Changing an antibody Fv against an SDR family oxidoreductase

The target is an SDR family NAD(P)-dependent oxidoreductase from Gryllotalpicola, possibly a single domain of it: MRVALVTGVTSRLRPGFAQARELGKQGYHVIIGSSERGSAELLSAELRAEGLSATPMRLDLGDTAGYTEIAAEVHRRFGRLDALVIEDGRHVKALRAALSPLLDAVPVA

The starting Fv, with VH and VL each numbered sequentially: VH: EVQLQQSGAELVKPGASVKLSCTASGFTFTDYLMHWVKQRPEQGLEWIGRINPADGDTKYDPKFQGKATITADTSSNSAYLQLSSLTSEDTAVYYCSRDDGKLGMDYWGQGTLVTVSA VL: DIQMTQSPSSLSASLGGKVTITCKASQDMNNFIAWYQHKPGKGPRLLIHYAKNLAPGIPSRFSGSGSGRDYSFSISNLEPEDIATYYCLQLGRTSTFGGGTKLEIK

The two are predicted to dock like this:
């Protein structure tokens, strides 16, 4: 099953929540990343109630030292990552780099 | 106590197939990726592939595409490696291992020797 | 796919000495690297996971370091029981062993 990590999902009003729902409808397992565990739990449960595959993950984009633990957890649960949705441009490169071993190789021309 | 118990040694003829088993105990089987590794005497360790027992998702080294098929049975807590169209190059010890969730394979089975001989 | 270039392929050292083995990955692995000891007739033994973290029960004379594409593994205060072949392993979406390093004690 394809796996997507969507970050910054602190409420249903965040653009990430709508993106998470759309990815779930496309057949992804969606990891709901939020700086608050409680909101991740609630919002992932809402997607599961809609029949979608979703799990919560506490993810603080400002805690770059914690990215290694996020990468290890995605590896442990799934061994893959197929989509990464990051709403904060300041952290895109760092989080993507931490997760890069789980992504497909860059195509060669 | 985490344990991976592998099936016994196999002596098989070229062109045949063989299915090796690895039975897990002491942990929740569906929480960990399971890997298969090949060891030939002078060739070192080669990763064959892995399976996520929770959903059956597999990934293989390209060298083993078409040679190896990895499956899992959650009712028996077992992972399997099937090798097809056996040749002398398939003579090896085959290990199963558990991904430890900390970016390593921490528990290994005892290994299964497969000998392909005419 | 990801290639792992392990050096050297063989190594000879004295008891009580120190050795260092390196692995270079074809792409940034972000410490998705493990190190293994393998002796004939036994299964591989995990020594280091996540590039630098000592596995449970492993003596502190084993160590790992590195980042990006370049990783190192060291054994200090060499003992006779350290005679083995050592492997790096990348653990990303796929996995790849390095070519191995045979350690002999002279």
């Amino acid at each position: 099953m394809r796996v997507a990590l969507v970050t910054g999902v602190t409420s249903r009003l965040r653009p990430g929540f709508a993106q998470a729902r759309e990815l779930g409808k496309q057949g992804y397992h969606v990891i709901i990343g939020s700086s608050e565990r409680g909101s991740a739990e609630l919002l992932s449960a809402e997607l599961r109630a809609e029949g979608l595959s979703a799990t919560p993950m506490r993810l603080d984009l400002g805690d770059t030292a914690g990215y290694t633990e996020i990468a290890a957890e995605v590896h442990r649960r799934f061994g893959r990552l197929d989509a990464l949705v990051i709403e904060d441009g300041r952290h895109v490169k760092a989080l993507r780099a931490a997760l890069s071993p789980l992504l497909d190789a860059v195509p060669v021309a | 106590e985490v344990q991976l118990q592998q099936s016994g040694a196999e002596l098989v003829k070229p062109g045949a197939s063989v299915k090796l088993s690895c039975t897990a105990s002491g942990f929740t089987f569906t929480d960990y990726l399971m890997h298969w590794v090949k060891q030939r005497p002078e060739q070192g360790l080669e990763w064959i592939g892995r399976i996520n027992p929770a959903d059956g998702d597999t990934k293989y080294d390209p060298k083993f595409q078409g040679k190896a098929t990895i499956t899992a049975d959650t009712s028996s807590n077992s992972a399997y490696l099937q090798l097809s169209s056996l040749t002398s190059e398939d003579t090896a010890v085959y290990y199963c291992s558990r991904d430890d969730g900390k970016l390593g394979m921490d528990y290994w089975g005892q290994g299964t020797l497969v000998t392909v001989s005419a | 796919d990801i290639q792992m270039t392990q050096s050297p392929s063989s190594l000879s050292a004295s008891l009580g000495g120190k050795v260092t083995i390196t692995c270079k990955a074809s792409q940034d692995m972000n410490n998705f690297i493990a190190w293994y000891q393998h002796k004939p007739g036994k299964g591989p033994r995990l020594l280091i996971h996540y590039a630098k973290n000592l596995a449970p029960g492993i003596p502190s004379r084993f160590s790992g370091s590195g980042s990006g594409r370049d990783y190192s593994f060291s054994i200090s205060n060499l003992e006779p029981e350290d005679i083995a072949t050592y492997y790096c392993l990348q653990l990303g979406r796929t996995s790849t062993f390095g070519g191995g390093t045979k350690l002999e004690i002279k």

All structures and binding outcomes here are computed predictions, not measurements.

Trial 1. True or false: VL Met29Val with VL Asn30Gly weakens binding to the target. Prediction: true, and the starting design remains the current lead. In CDR-L1, Met29 rests against target Pro101, while Asn30 lies against Ala98 and Pro101 and hydrogen-bonds to the Ala98 backbone. The variant cannot be placed reliably on the target. Valine is shorter than methionine and glycine has no side chain, so either may leave this helical patch less well covered.

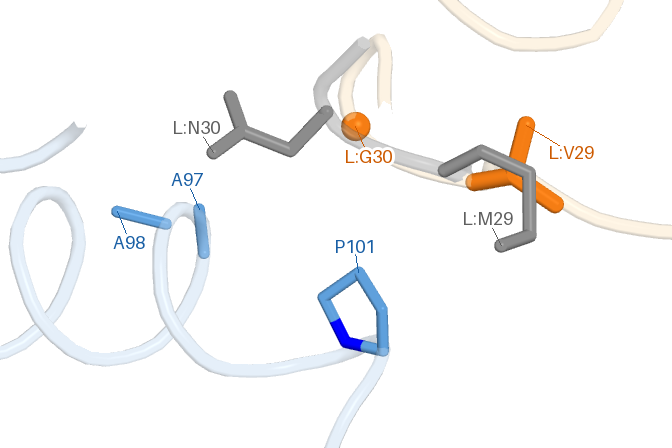
VL Met29Val and Asn30Gly overlaid on the earlier pose near target Ala97, Ala98 and Pro101, with old side chains gray, new ones orange and target residues blue. Each close-up shows one of several predicted models, with close polar atoms joined by dashes; the text counts only contacts that most of the models share.

Trial 2. Good or bad for binding: VH Gly101Glu with VL Leu91Phe? Prediction: very bad. Gly101 in CDR-H3 only grazes target Ala72 and Arg76. Leu91 in CDR-L3 packs against target His75 and hydrogen-bonds to it through its own backbone. The variant has no dependable pose. Both changes add bulk around one target helix, so crowding is plausible, but neither can be blamed individually.

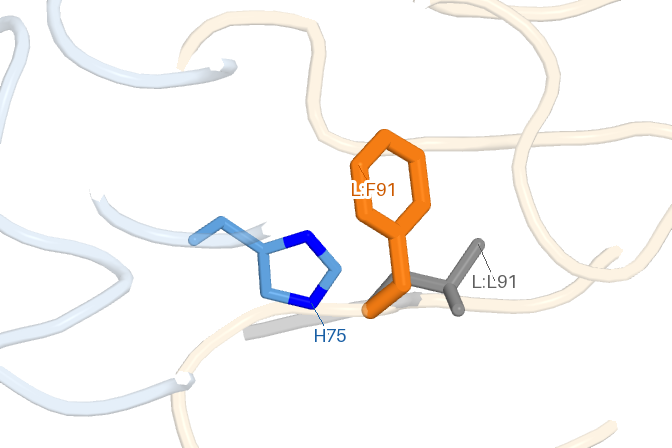
VL Leu91Phe beside target His75.

Trial 3. Relative to the current lead, would VH Asp55Asn raise or lower binding? Prediction: lower it, most likely. Asp55 in CDR-H2 hydrogen-bonds to the backbone of target Met1, and the variant's placement is uncertain. Asparagine keeps the shape but drops the charge, which suggests that a carboxylate is the better partner for the start of the target chain.

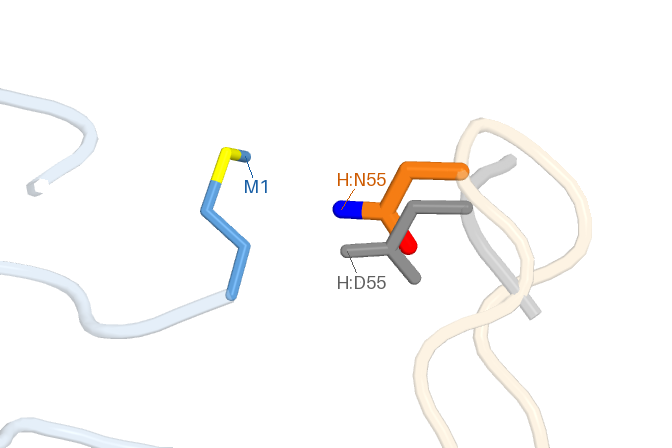
VH Asp55Asn beside target Met1.

Trial 4. True or false: VL Gly92Val with VL Arg93Asp makes a weaker binder. Prediction: true, and by a wide margin. In CDR-L3, Gly92 skims target His75, Gly79, Pro101 and Leu102. Arg93 forms salt bridges with target Asp82 and Asp104, hydrogen-bonds to the backbones of Leu81, Pro101 and Leu102, and packs against Arg80, Leu102 and Asp104. No reliable pose emerges for the variant. Aspartate would bring a negative charge toward an acidic pair, and valine may crowd the loop, so both are suspects.

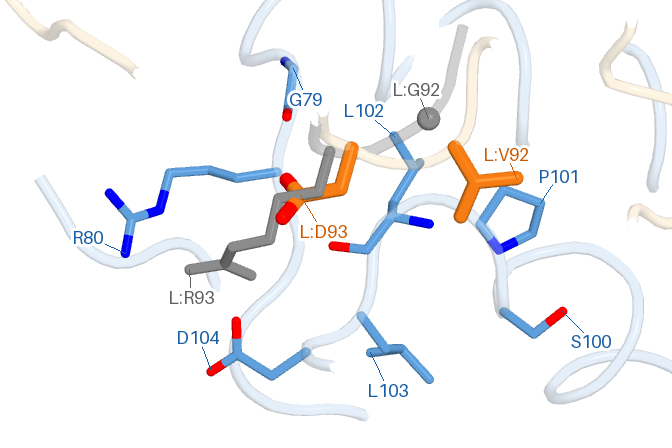
VL Gly92Val and Arg93Asp overlaid on the earlier pose near target Gly79, Arg80, Pro101, Leu102 and Asp104.

Trial 5. Good or bad for binding: VH Leu33Phe with VH Asp99Gln? Prediction: bad. Leu33 in CDR-H1 brushes target His75, Arg76, Phe78 and Gly79, and Asp99 in CDR-H3 hydrogen-bonds to His75. The variant's position on the target is unresolved. Both replacements are larger and may not fit at the end of this helix, though their effects cannot be separated.

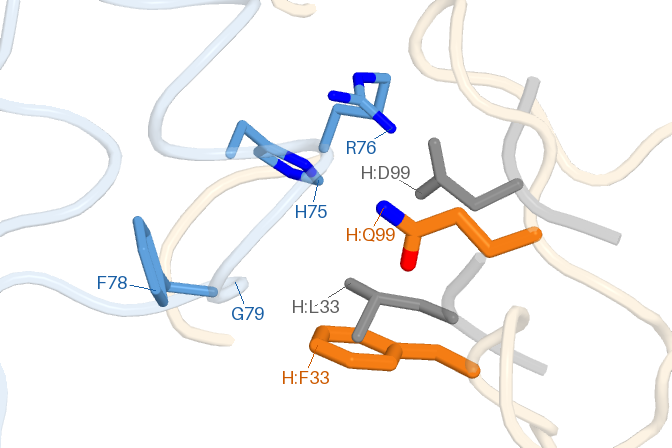
VH Leu33Phe and Asp99Gln near target His75, Arg76, Phe78 and Gly79.

Trial 6. Would VH Arg50Asp raise or lower binding compared with the current lead? Prediction: lower it sharply. Arg50 in CDR-H2 hydrogen-bonds to the backbone of target Gly79, and the variant yields no trustworthy pose. Aspartate has neither arginine's reach nor its hydrogen-bond donors. It also adds acid to a loop already holding Asp55 and Asp57, which might disturb the loop itself.

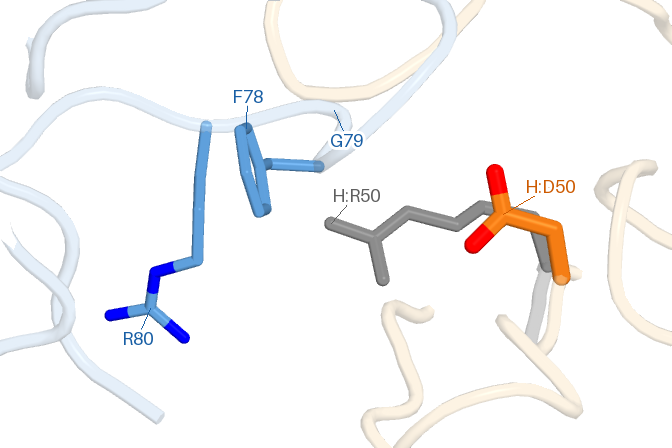
VH Arg50Asp overlaid on the earlier pose near target Phe78, Gly79 and Arg80.

Trial 7. True or false: VH Gly101Arg weakens binding. Prediction: true. Gly101 lightly touches target Ala72 and Arg76, and with arginine there the complex cannot be modelled with confidence. Repulsion from target Arg76 is possible. However, the glutamate variant of trial 2 also fares poorly, albeit with a second change, so a need for glycine's small size or flexibility would fit both results.

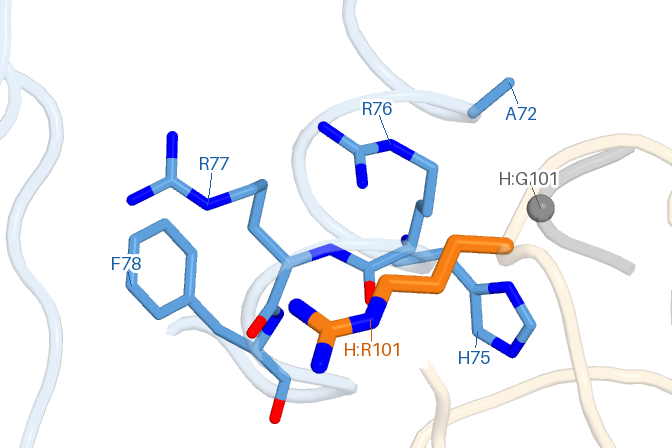
VH Gly101Arg overlaid on the earlier pose near target Ala72, His75, Arg76 and Arg77.

Trial 8. Good or bad for binding: VH Asp55Thr with VL Asn30His? Prediction: bad. These changes replace the residues that hydrogen-bond to the backbones of target Met1 and Ala98, respectively, and the resulting pose is uncertain. Threonine removes the same charge as asparagine does in trial 3, which could be enough to explain the decline. The effect of the histidine ring alone is unknown.

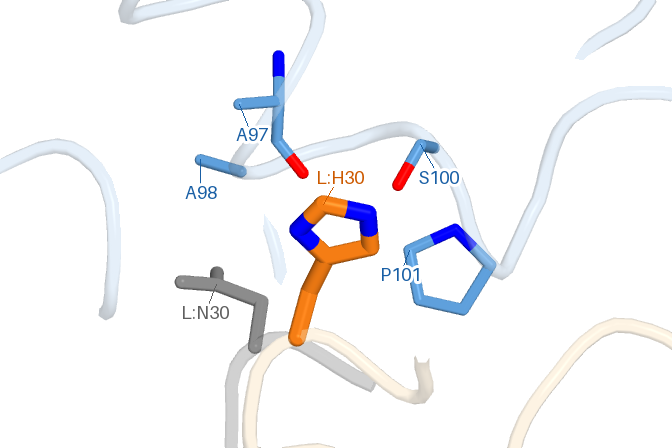
VL Asn30His near target Ala97, Ala98, Ser100 and Pro101.

Trial 9. Relative to the current lead, would VH Met34Ile raise or lower binding? Prediction: raise it greatly, and this variant becomes the current lead. Neither residue at this CDR-H1 position makes steady contact with the target. Nearby, however, VH Asp31 now packs against target Arg77, VH Leu33 forms a backbone-to-backbone hydrogen bond with Arg76, and VH Asp99 packs against Arg76. The bond from VH Arg50 to target Gly79 disappears, as does the packing of VL Asn30 on Ala98 and of VL Phe32 on His75. This position usually points into the antibody core, so the branched isoleucine may act indirectly by reseating the loop.

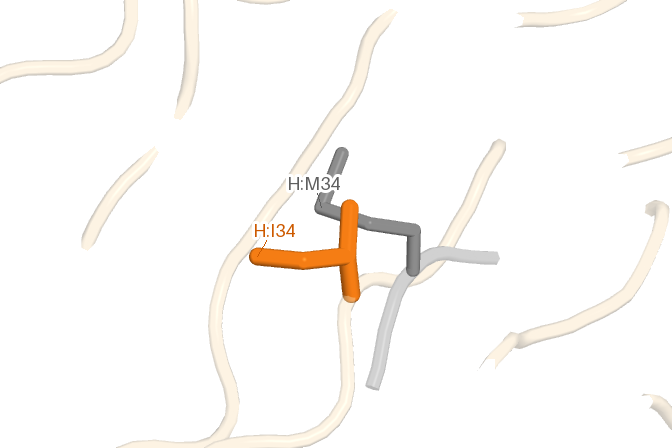
VH Met34Ile, with no target residue close enough to be drawn.

Trial 10. True or false: VH Leu33Gly weakens binding. Prediction: true, severely. In the current lead, Leu33 packs against target Phe78 and shares a backbone hydrogen bond with Arg76. The variant has no reliable pose. Glycine removes the hydrophobic side chain and may loosen the backbone that makes the bond. Together with the phenylalanine variant of trial 5, this hints that a medium-sized side chain fits best.

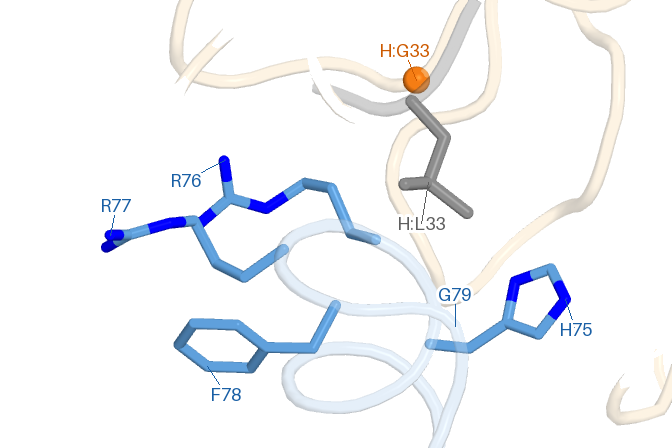
VH Leu33Gly overlaid on the earlier pose near target Arg76, Arg77 and Phe78.

Trial 11. Good or bad for binding: VH Lys102Arg? Prediction: very bad. Lys102 in CDR-H3 just reaches target Ala72, whereas arginine makes no lasting contact, and VH Asp31 stops packing against target Arg77. The charge is conserved, and these small contact differences do not explain so large a decline.

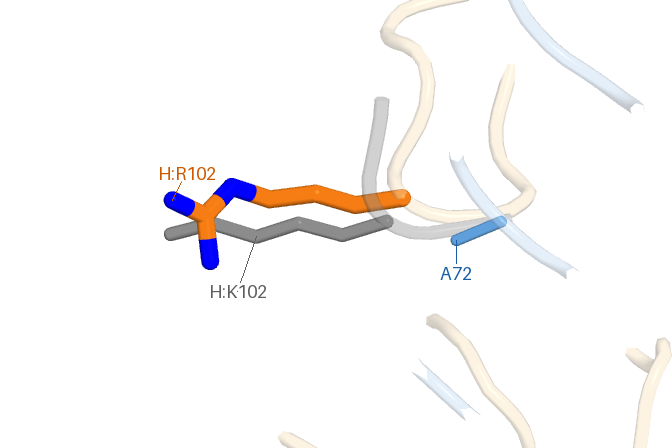
VH Lys102Arg beside target Ala72.

Trial 12. Would VH Asp99Ser raise or lower binding relative to the current lead? Prediction: lower it a great deal. Asp99 hydrogen-bonds to target His75 and packs against Arg76, and the serine variant cannot be positioned with confidence. Serine can form hydrogen bonds, but it may be too small either to keep this one or to compensate by packing.

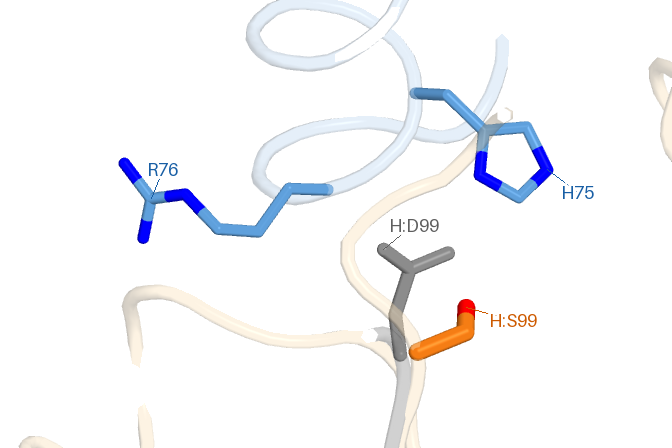
VH Asp99Ser overlaid on the earlier pose near target His75 and Arg76.

Trial 13. True or false: VH Asp99Val weakens binding. Prediction: false, binding strengthens, and the variant becomes the current lead, keeping VH Ile34. Valine gives up the hydrogen bond to target His75 and the contact with Arg76, and instead packs against His75. A compact nonpolar group may cover the ring without the cost of stripping water from a carboxylate. That reading also fits serine being too small and glutamine, tested only in a pair, being too long and polar.

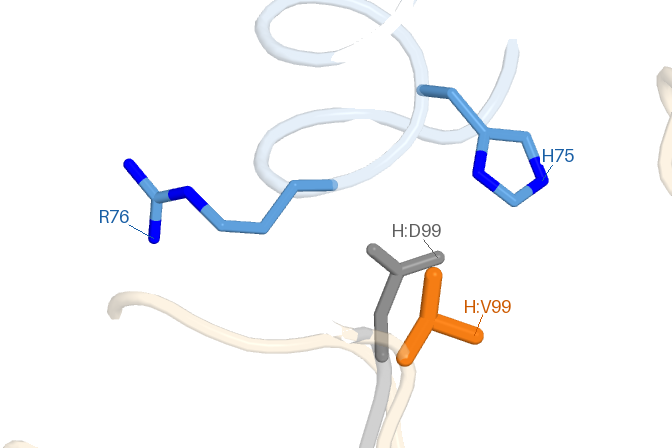
VH Asp99Val beside target His75 and Arg76.

Trial 14. Good or bad for binding: VH Asp57Ala with VL Met29Ala? Prediction: very bad. Asp57 in CDR-H2 forms a salt bridge with target Arg80, while alanine merely grazes Met1. VH Asn52 also loses its hydrogen bond to the target Arg77 backbone, although VH Arg50 regains its bond to Gly79. At VL position 29, both residues only brush target Pro101. The lost salt bridge is the likelier cause, but it is not tested alone.

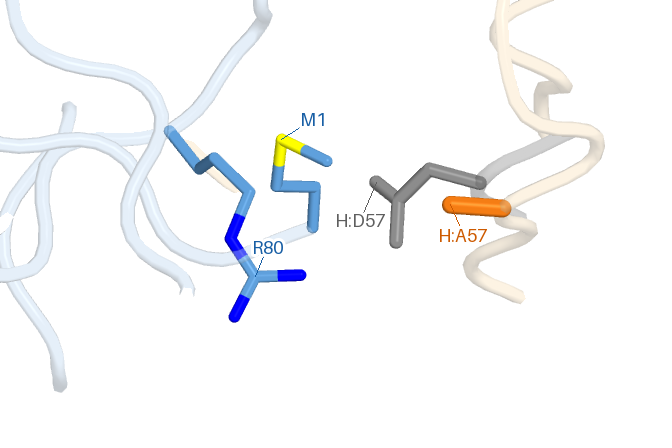
VH Asp57Ala near target Met1 and Arg80.

Trial 15. Relative to the current lead, would VL Phe32Trp with VL Arg93Pro raise or lower binding? Prediction: lower it steeply. In CDR-L1, tryptophan keeps phenylalanine's contacts with target Ala71, Pro101 and Leu102 and adds His75. Proline retains only the packing on Leu102, giving up arginine's salt bridge with Asp82 and its bonds to the backbones of Leu81, Pro101 and Leu102. Hydrogen bonds from VH Asp55 to target Met1 and from VL Asn30 to Ala98 also vanish. Proline has neither a charge nor a backbone NH, making it the more probable culprit.

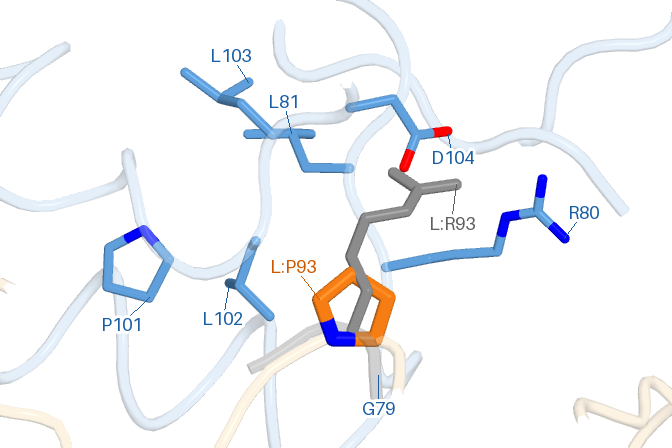
VL Arg93Pro near target Arg80, Leu81, Pro101, Leu102 and Asp104.

Trial 16. True or false: VH Thr30Ile with VL Tyr50Trp makes a weaker binder. Prediction: true, much weaker. VH position 30, in CDR-H1, has no steady target contact either way. In CDR-L2, tryptophan still packs against target Thr68 but loses tyrosine's hydrogen bond to it. VH Lys102 gains a salt bridge with target Glu69, and the VL Gly92 backbone bonds to His75. Meanwhile, VH Val99 stops packing on His75, and VH Leu103 on Ala72 and His75. The larger ring may displace CDR-H3, trading valuable packing for polar contacts, though a role for isoleucine cannot be excluded.

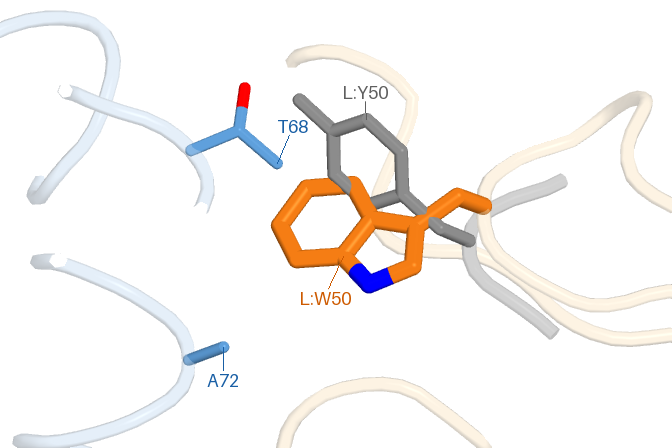
VL Tyr50Trp near target Thr68 and Ala72.

Trial 17. Good or bad for binding: VL Met29Arg with VL Phe32Trp? Prediction: good, and both changes join the current lead. Arginine, like methionine, only skims target Pro101. Tryptophan again adds His75 to the packing on Ala71, Pro101 and Leu102, this time with VL Arg93 intact. The VL Gly92 backbone gains a hydrogen bond to target His75, while VL Asn30 loses its bond to Ala98. The broader ring plausibly fills the space between the two target helices, but neither change is tested alone.

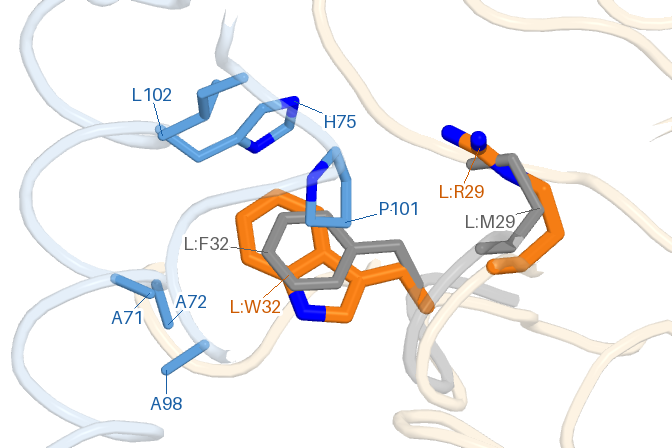
VL Met29Arg and Phe32Trp near target Ala71, His75, Pro101 and Leu102.

The best design overall carries VH Met34Ile and Asp99Val with VL Met29Arg and Phe32Trp. It has a confidently modelled interface and is predicted to bind far better than the start. Its sequence: VH: EVQLQQSGAELVKPGASVKLSCTASGFTFTDYLIHWVKQRPEQGLEWIGRINPADGDTKYDPKFQGKATITADTSSNSAYLQLSSLTSEDTAVYYCSRVDGKLGMDYWGQGTLVTVSA VL: DIQMTQSPSSLSASLGGKVTITCKASQDRNNWIAWYQHKPGKGPRLLIHYAKNLAPGIPSRFSGSGSGRDYSFSISNLEPEDIATYYCLQLGRTSTFGGGTKLEIK

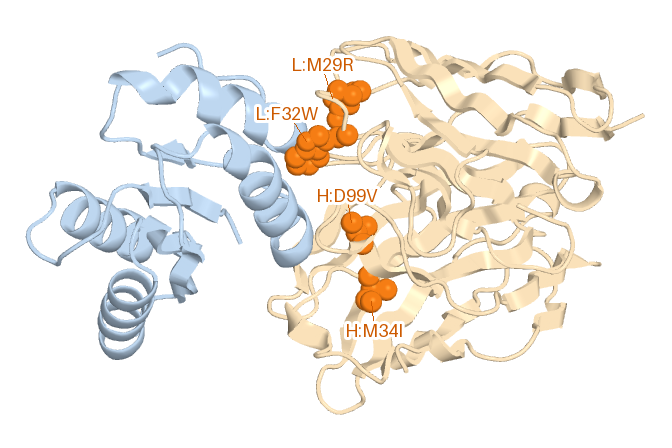
The whole final complex, with the target pale blue, the binder pale orange and side chains that differ from the start as orange spheres.

For this target, the predictions favor close nonpolar packing around His75, supplied by compact VH Val99, aliphatic VH Leu103 and VL Leu91, and the broad ring of VL Trp32, which also covers target Ala71, Pro101 and Leu102. VH Leu33 suits target Arg77 and Phe78, with Ile34 apparently supporting it from behind. Around this center they favor matched polar partners: a long, basic VL Arg93 for target Asp82 and Asp104, acidic VH Asp55 and Asp57 for Met1 and Arg80, and the hydroxyl-bearing VL Tyr50 for Thr68.

The predictions argue against shrinking VH Leu33 to glycine, putting serine at VH 99, neutralizing VH Asp55, reversing the charge of VH Arg50, or placing arginine at VH 101 or 102. On the evidence of paired changes only, they also discourage replacing VL Arg93, VL Asn30, VL Tyr50 or VH Asp57, or enlarging VL Leu91.